# Fitting a minibinder to a DUF427 domain

This site on a DUF427 domain-containing protein from Alphaproteobacteria mixes aromatic side chains with acidic and basic ones, spread mostly over loops and strands. A binder has to cover the nonpolar surfaces while leaving each nearby charge either paired or in water.

Target sequence: MPTTTATKSNTAPGFARKPEHVVAFRPADKRVTVKLGGEVIAESNRAVLCEQSGHDPVYYVPMTDTRASLFRPTDTRSYCPFKGNASYWSVTAGGVTGRDVAWSYDLPYDEALPIRGHVAFYPNRVDSIDID

Starting minibinder, 82 residues: MSEAALEKMKKFIEEFKDEEDKELIKKGMEELKKTYSSAEDVYNAMINQKYVLKEAKRKGIKLTPEEFAKKALDYFDNGLPQ

Predicted complex (target, then binder):
């Protein structure tokens, strides 16, 4: 008897609709430092660089390389057909609250697994994102 | 049409506290349905309507339901800058 094994894939549906779209992930090979309120809120030499068609590069840092106790989840959500559902974070540091300054893809599609467990920041919502 | 997706859409709309926002999302949903027949696609694009709404409020911009849905569709088709 043939054995039917249902392999459950979590393939990003966006590529079927837009096969020319590119989303690429690679080790950044740089030190990334994020500051808010004059304080370092994330610092990592293990960041993942995301390069996506039509968009600026984005650095994703491991959650474990952030000052996680300063991060608070918000109710903001967004959907990317190439990466999945994004959750959002506010950060308070140095008396400053950066609302919805960071996002993460906690259950990304297979193509975006490299950024699972990572977080990225809006450059215009923090003091600085320094790439060395 | 998936009943699970329809239920998600209903719950999504009911979670808005501001009645003006809720009506905008409902109108945006009807615009999205003009492009996509799949309830799951409409629901996923609706997620981006909430994002667009929050960004518009951050920037002090008012959008019509048509502009709202169009921006959410753009993110659904082209991805976010994230």
């Amino acid at each position: 008897m043939p054995t039917t094994t249902a392999t459950k894939s979590n393939t990003a549906p966006g590529f079927a609709r837009k096969p020319e779209h590119v989303v690429a992930f690679r080790p950044a090979d740089k030190r990334v430092t994020v500051k808010l309120g004059g304080e370092v809120i994330a610092e990592s030499n293990r960041a993942v660089l995301c390069e996506q068609s039509g968009h600026d590069p984005v650095y994703y840092v491991p959650m474990t390389d952030t000052r996680a106790s300063l991060f608070r989840p918000t109710d903001t959500r967004s959907y990317c057909p190439f990466k999945g559902n994004a959750s959002y974070w506010s950060v308070t540091a140095g008396g400053v609250t950066g609302r919805d300054v960071a996002w993460s893809y906690d259950l990304p599609y297979d193509e975006a697994l490299p950024i699972r467990g990572h977080v990225a920041f809006y450059p215009n919502r923090v003091d600085s994102i320094d790439i060395d | 049409m998936s009943e699970a997706a329809l239920e998600k859409m209903k719950k999504f709309i009911e979670e808005f506290k501001d009645e003006e926002d809720k009506e905008l999302i409902k109108k945006g949903m009807e615009e999205l349905k003009k492009t996509y027949s799949s309830a799951e696609d409409v629901y996923n694009a609706m997620i981006n309507q909430k994002y667009v709404l929050k960004e518009a409020k951050r920037k002090g911009i008012k959008l019509t339901p048509e502009e709202f849905a169009k921006k959410a569709l753009d993110y659904f088709d082209n991805g976010l800058p994230q």

All structures and outcomes here came from calculation, and none from experiment. In the starting model, the binder met the target through helix 3, the end of helix 4 and its C-terminal tail. Each mutant was compared with its parent, the best design up to that point.

## 1. L80->F

In the binder's tail, L80 lay against target S78 and C80 and made a backbone hydrogen bond to Q52. With phenylalanine there, predicted binding was improved, and the mutant became the parent. F80 kept those contacts, reached target Y79 and added a backbone bond to K83, which probably outweighed the lost bond from binder Q82 to target Y88.

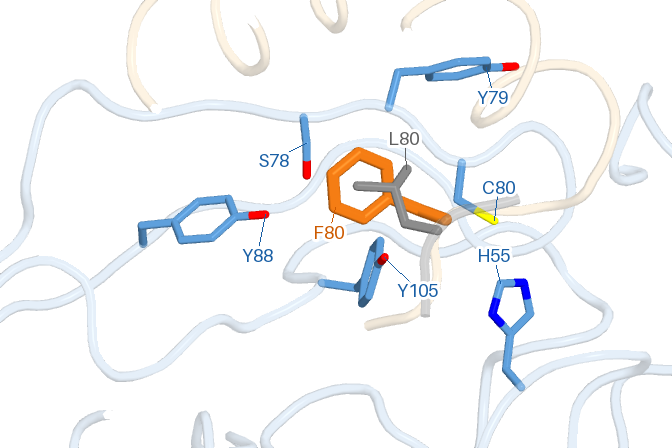
L80->F, with the old side chain gray, the new one orange, and target residues including S78, Y79 and C80 blue. Throughout, dashed lines are the polar contacts of just the one model drawn; some don't hold up in repeat predictions, and the text doesn't count them.

## 2. Y51->M

Y51, on binder helix 3, rested on target T76, S78 and Y88 and hydrogen-bonded to Y122. Methionine came out far behind in the prediction. It lost S78 and Y122, and salt bridges from binder D41 and K54 to target R17 and D75 also went, although the tail gained backbone bonds. A flexible chain probably seated the helix less well than a ring.

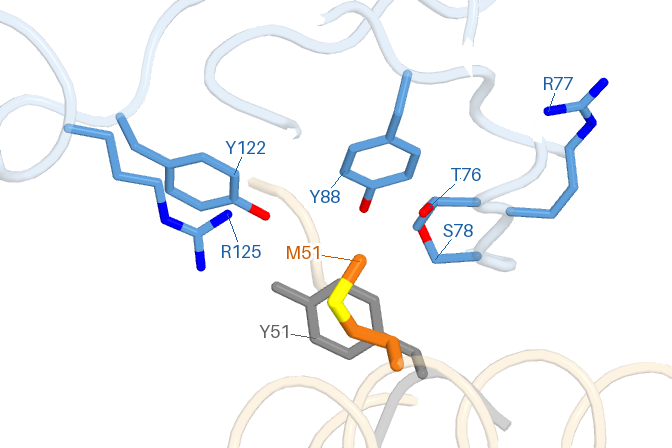
Y51->M beside target T76, S78, Y88 and Y122.

## 3. Y51->F

This substitution removed only the hydroxyl that linked binder Y51 to target Y122. Predicted binding was essentially unchanged, and the parent stayed. Phenylalanine still covered target T76, S78 and Y88, suggesting that the ring mattered more than the hydrogen bond.

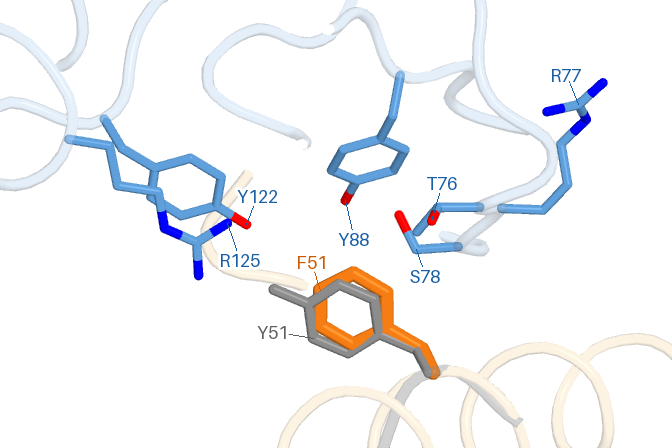
Y51->F beside target T76, S78, Y88 and Y122.

## 4. N44->D

Binder N44, on helix 3, leaned against target Y79. The aspartate mutant was far less likely to bind, by the model. It touched the same tyrosine, so the contacts did not explain the drop. One possibility is the cost of partly shielding a carboxylate from water against an aromatic ring.

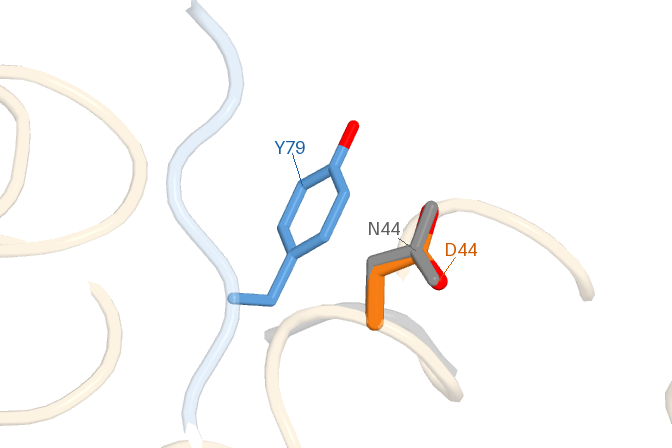
N44->D next to target Y79.

## 5. S38->T

S38 sat in a binder loop without any lasting contact with the target. Threonine came out level in the prediction and was not kept. Its extra methyl group found no partner on the target.

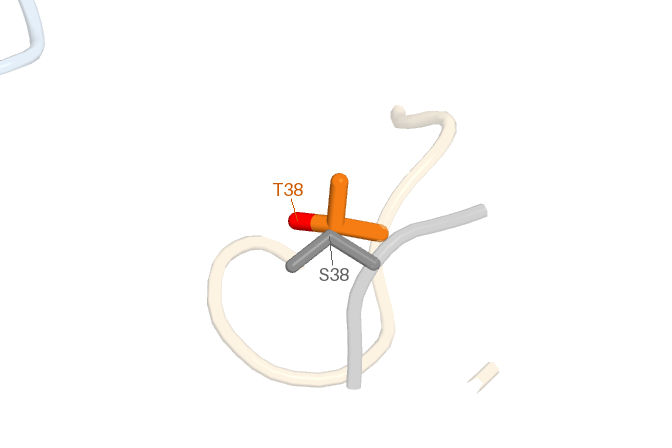
S38->T, with no target residue near enough to draw.

## 6. R58->E

Binder R58, on helix 3, held its positive charge near that of target R125. Reversing the charge was predicted to diminish binding. E58 met a different like charge, target D100, while binder K54 lost its salt bridge to target D75 and its hydrogen bond to T76. The new acid may have distracted the lysine, though that need not have caused the drop.

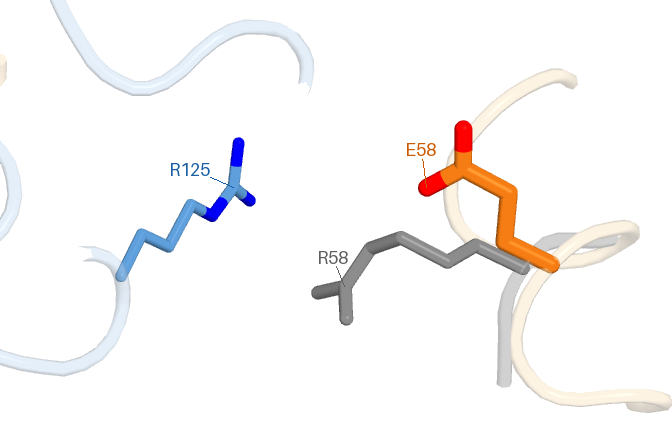
R58->E near target R125.

## 7. L32->F

L32, on binder helix 2, did not engage the target. The phenylalanine mutant was superior by the score and became the parent. F32 also stayed off the interface, and binder Q82 lost a hydrogen bond to target Y122, so the contacts offered no explanation. Better packing within the binder is a plausible guess.

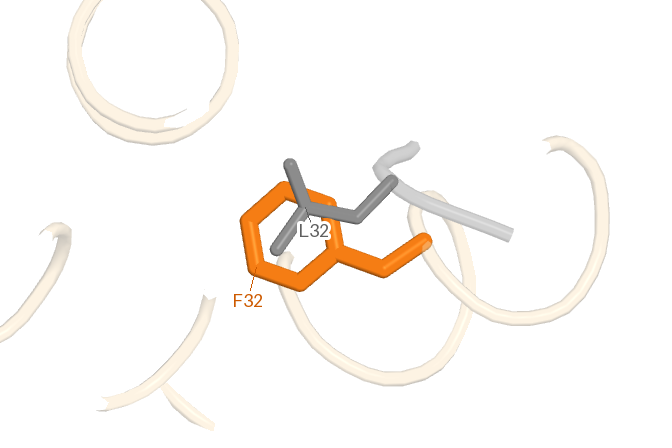
L32->F, with no target residue in drawing range.

## 8. Y51->F

In the new parent, binder Y51 still contacted target T76, S78 and Y88 and bonded to Y122. Phenylalanine was about equal by the score, and tyrosine stayed. The ring kept its packing. The Y122 bond went, as did contacts from binder D77 and F80 to target K18 and C80, apparently at little cost.

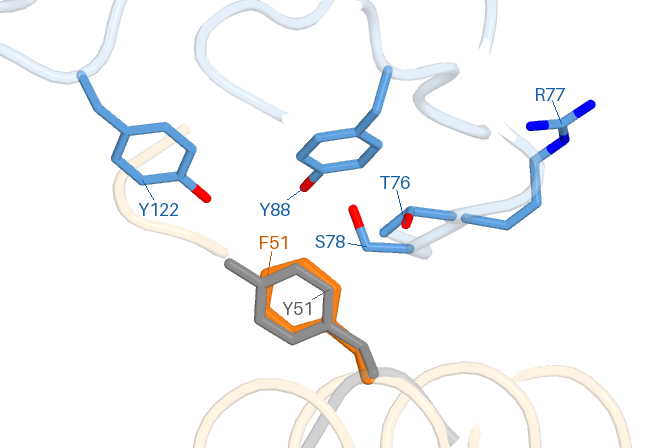
Y51->F among target T76, S78, Y88 and Y122.

## 9. R58->D

Binder R58 now lay directly against target R125, despite their like charges. With aspartate, predicted binding was reduced. D58 had no persistent target partner, binder K54 again lost its bonds to target D75 and T76, and binder D77 lost its backbone bond to target K18. An acid one helical turn away seemed to unsettle K54, with an uncertain share in the outcome.

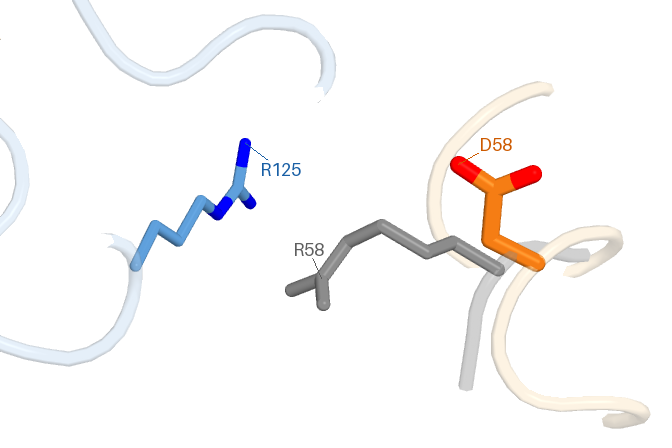
R58->D near target R125.

## 10. A45->F

Binder A45 lay on helix 3 with no stable target contact. Phenylalanine came out ahead in the prediction and was carried forward. F45 made no such contact either, but binder I47 now reached target Y79, while binder residues 77 to 79 lost backbone bonds to target K18 and H55. The added bulk may have adjusted how the helix sat.

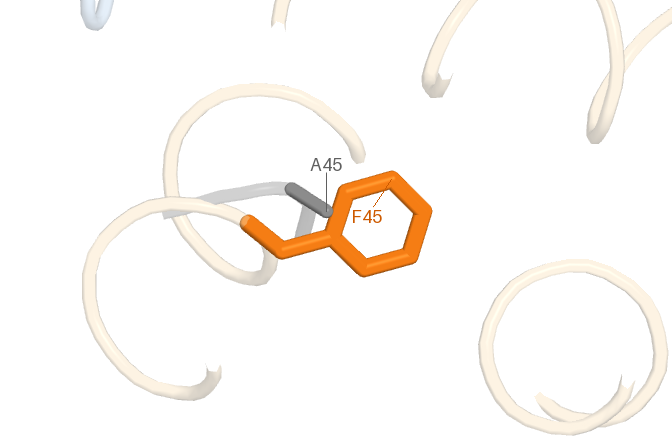
A45->F, with no target residue close enough to show.

## 11. D77->A

D77, on binder helix 4, only grazed target K18, P81 and F82. Alanine left predicted binding unchanged and was not adopted. It brushed the same residues, so the carboxylate probably contributed little.

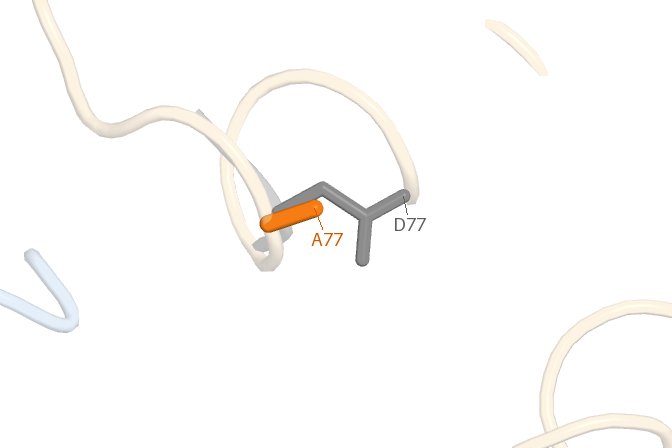
D77->A, with no target residue near enough to draw.

## 12. N48->L

Binder N48, on helix 3, lay against target Y79 and hydrogen-bonded to its backbone. Leucine was about as likely to bind, by the model, and the parent stood. L48 kept the packing without the bond. New backbone bonds from binder G79 and F80 to target H55 and K83 may have compensated.

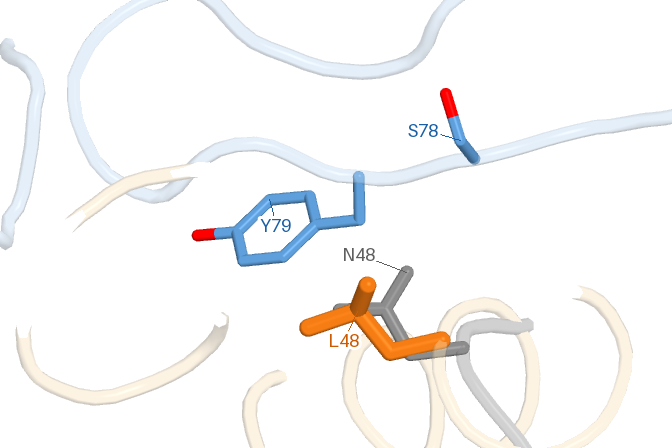
N48->L beside target S78 and Y79.

## 13. D41->E

On helix 3, binder D41 formed a salt bridge with target R17. The longer acid tied with the parent in the prediction and was set aside. E41 no longer held the target, which suggests that this bridge was dispensable.

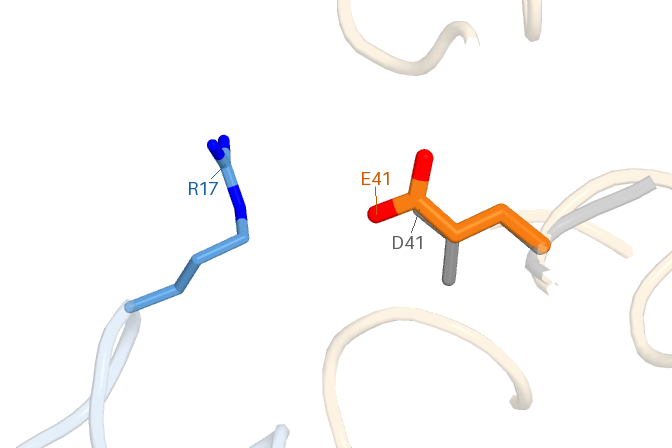
D41->E near target R17.

## 14. F80->P

In the tail, binder F80 covered target S78, Y79 and C80, with a backbone bond to Q52. Proline was predicted to boost binding, and this mutant became the parent. P80 touched the same residues and bonded through its backbone to target H55 instead. Binder N78, P81 and Q82 gained hydrogen bonds to target Q52, Y122 and W103, respectively, while the tail gave up packing against H55 and Y122. Proline restricts the backbone, and probably favored a tail conformation that suited this surface.

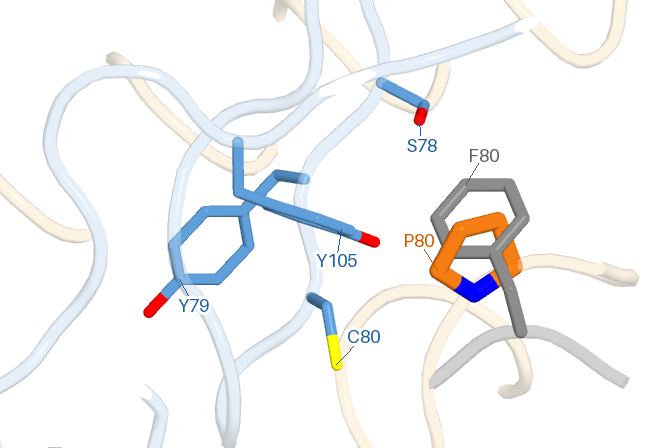
F80->P beside target S78, Y79, C80 and Y105.

## 15. Q82->V

The binder's terminal Q82 hydrogen-bonded to target Y88, W103 and Y105 and lay against the latter two. Predicted binding was unchanged with valine, so glutamine remained. V82 nestled against target W103 and Y122 and made backbone bonds to K83 and Y105. Neighboring contacts shifted too, apparently in an even trade.

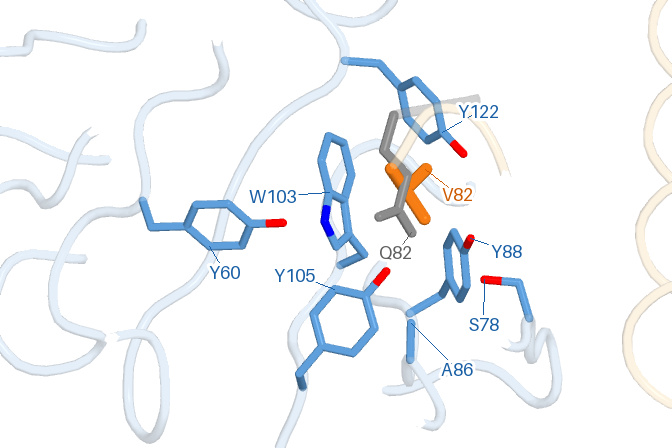
Q82->V among target Y88, W103, Y105 and Y122.

## 16. G79->Q

Binder G79, at the start of the tail, lightly touched target H55, Y79, C80 and P81. Glutamine was far inferior by the score. The mutant could not be placed reliably on the target, so its contacts were unknown. The turn may need glycine's small size or its unusual backbone freedom.

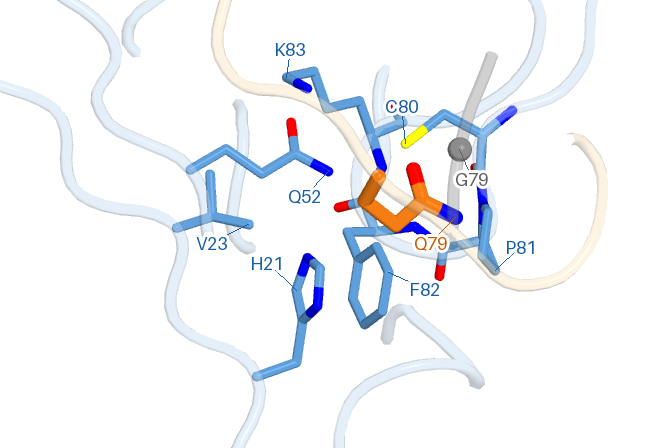
G79->Q laid onto the parent's pose, near target Q52, C80, P81 and F82.

## 17. E55->I

Binder E55, on helix 3, paired with target R125. Isoleucine came out even in the prediction and was not kept. It only skimmed R125, and binder P80 left target Y79. Binder R58 took over the salt bridge to target D100 from binder K54, perhaps offsetting the losses.

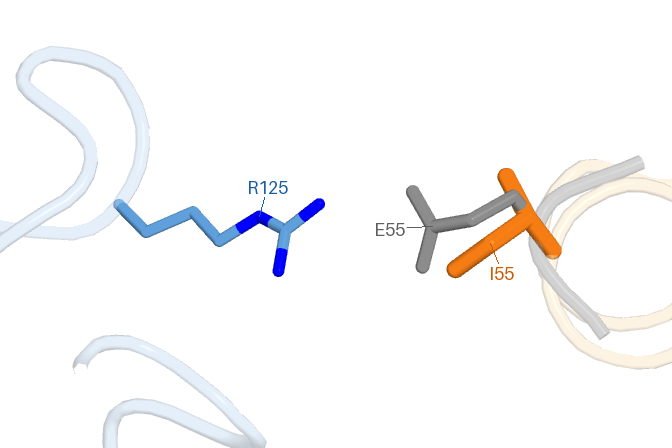
E55->I near target R125.

## 18. Y51->F

With proline in the tail, binder Y51 still sat on target T76, S78 and Y88 and bonded to Y122. Removing the hydroxyl again left predicted binding unchanged, and the parent stayed. Only the hydrogen bond disappeared, supporting the view that the ring did the work.

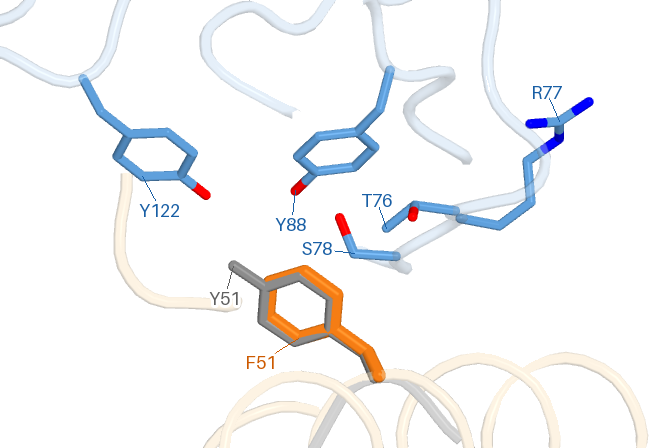
Y51->F against target T76, S78, Y88 and Y122.

## 19. R58->E

Binder R58 remained close to the like charge of target R125. In this parent, glutamate was about equal by the score and was not adopted. E58 again approached target D100, binder K54 lost its bonds to target D75 and T76, and binder E55 lost its bridge to target R125. Similar losses had accompanied a drop earlier, so these contacts alone did not explain the outcomes, which seemed to depend on the rest of the design.

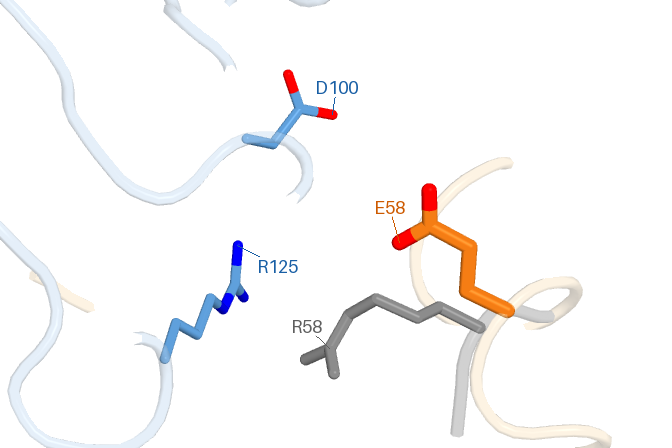
R58->E near target D100 and R125.

## The best design and what the target wants

The best design was mutant 14, L32->F/A45->F/L80->P relative to the start. It came out far ahead of the starting design in the prediction, with a confidently modelled interface.

Final sequence: MSEAALEKMKKFIEEFKDEEDKELIKKGMEEFKKTYSSAEDVYNFMINQKYVLKEAKRKGIKLTPEEFAKKALDYFDNGPPQ

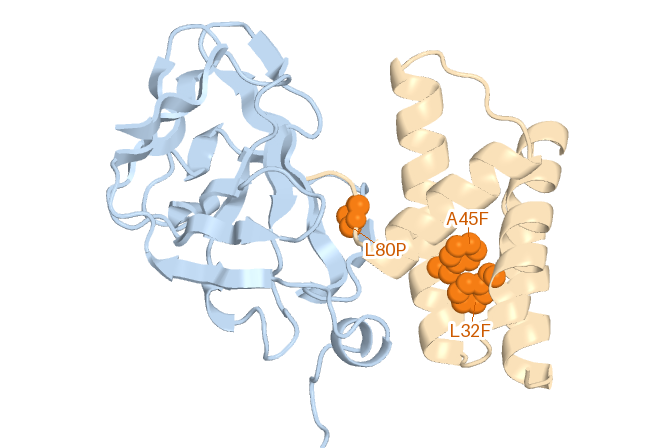
The final complex, with the target pale blue, the binder pale orange, and side chains that differ from the start as orange spheres.

The predictions favor a binder that lays helix 3 along target residues 75 to 79, with binder N44, I47, N48 and F76 gathered around target Y79. They favor neutral asparagine at binder position 44 and an aromatic ring at 51, with or without its hydroxyl, while 48 accepts asparagine or leucine. Binder K54 pairs with target D75 and D100, though it was never substituted. The salt bridges from binder 41 and 55 each appear optional.

In the binder's tail, the predictions favor glycine at 79 and proline at 80, with glutamine or valine at 82 against target W103. Phenylalanines at binder 32 and 45 help, presumably indirectly. The substitutions to avoid are aspartate at 44, methionine in place of the ring at 51 and a bulky residue such as glutamine at 79. An acid at 58 was at best neutral for predicted binding.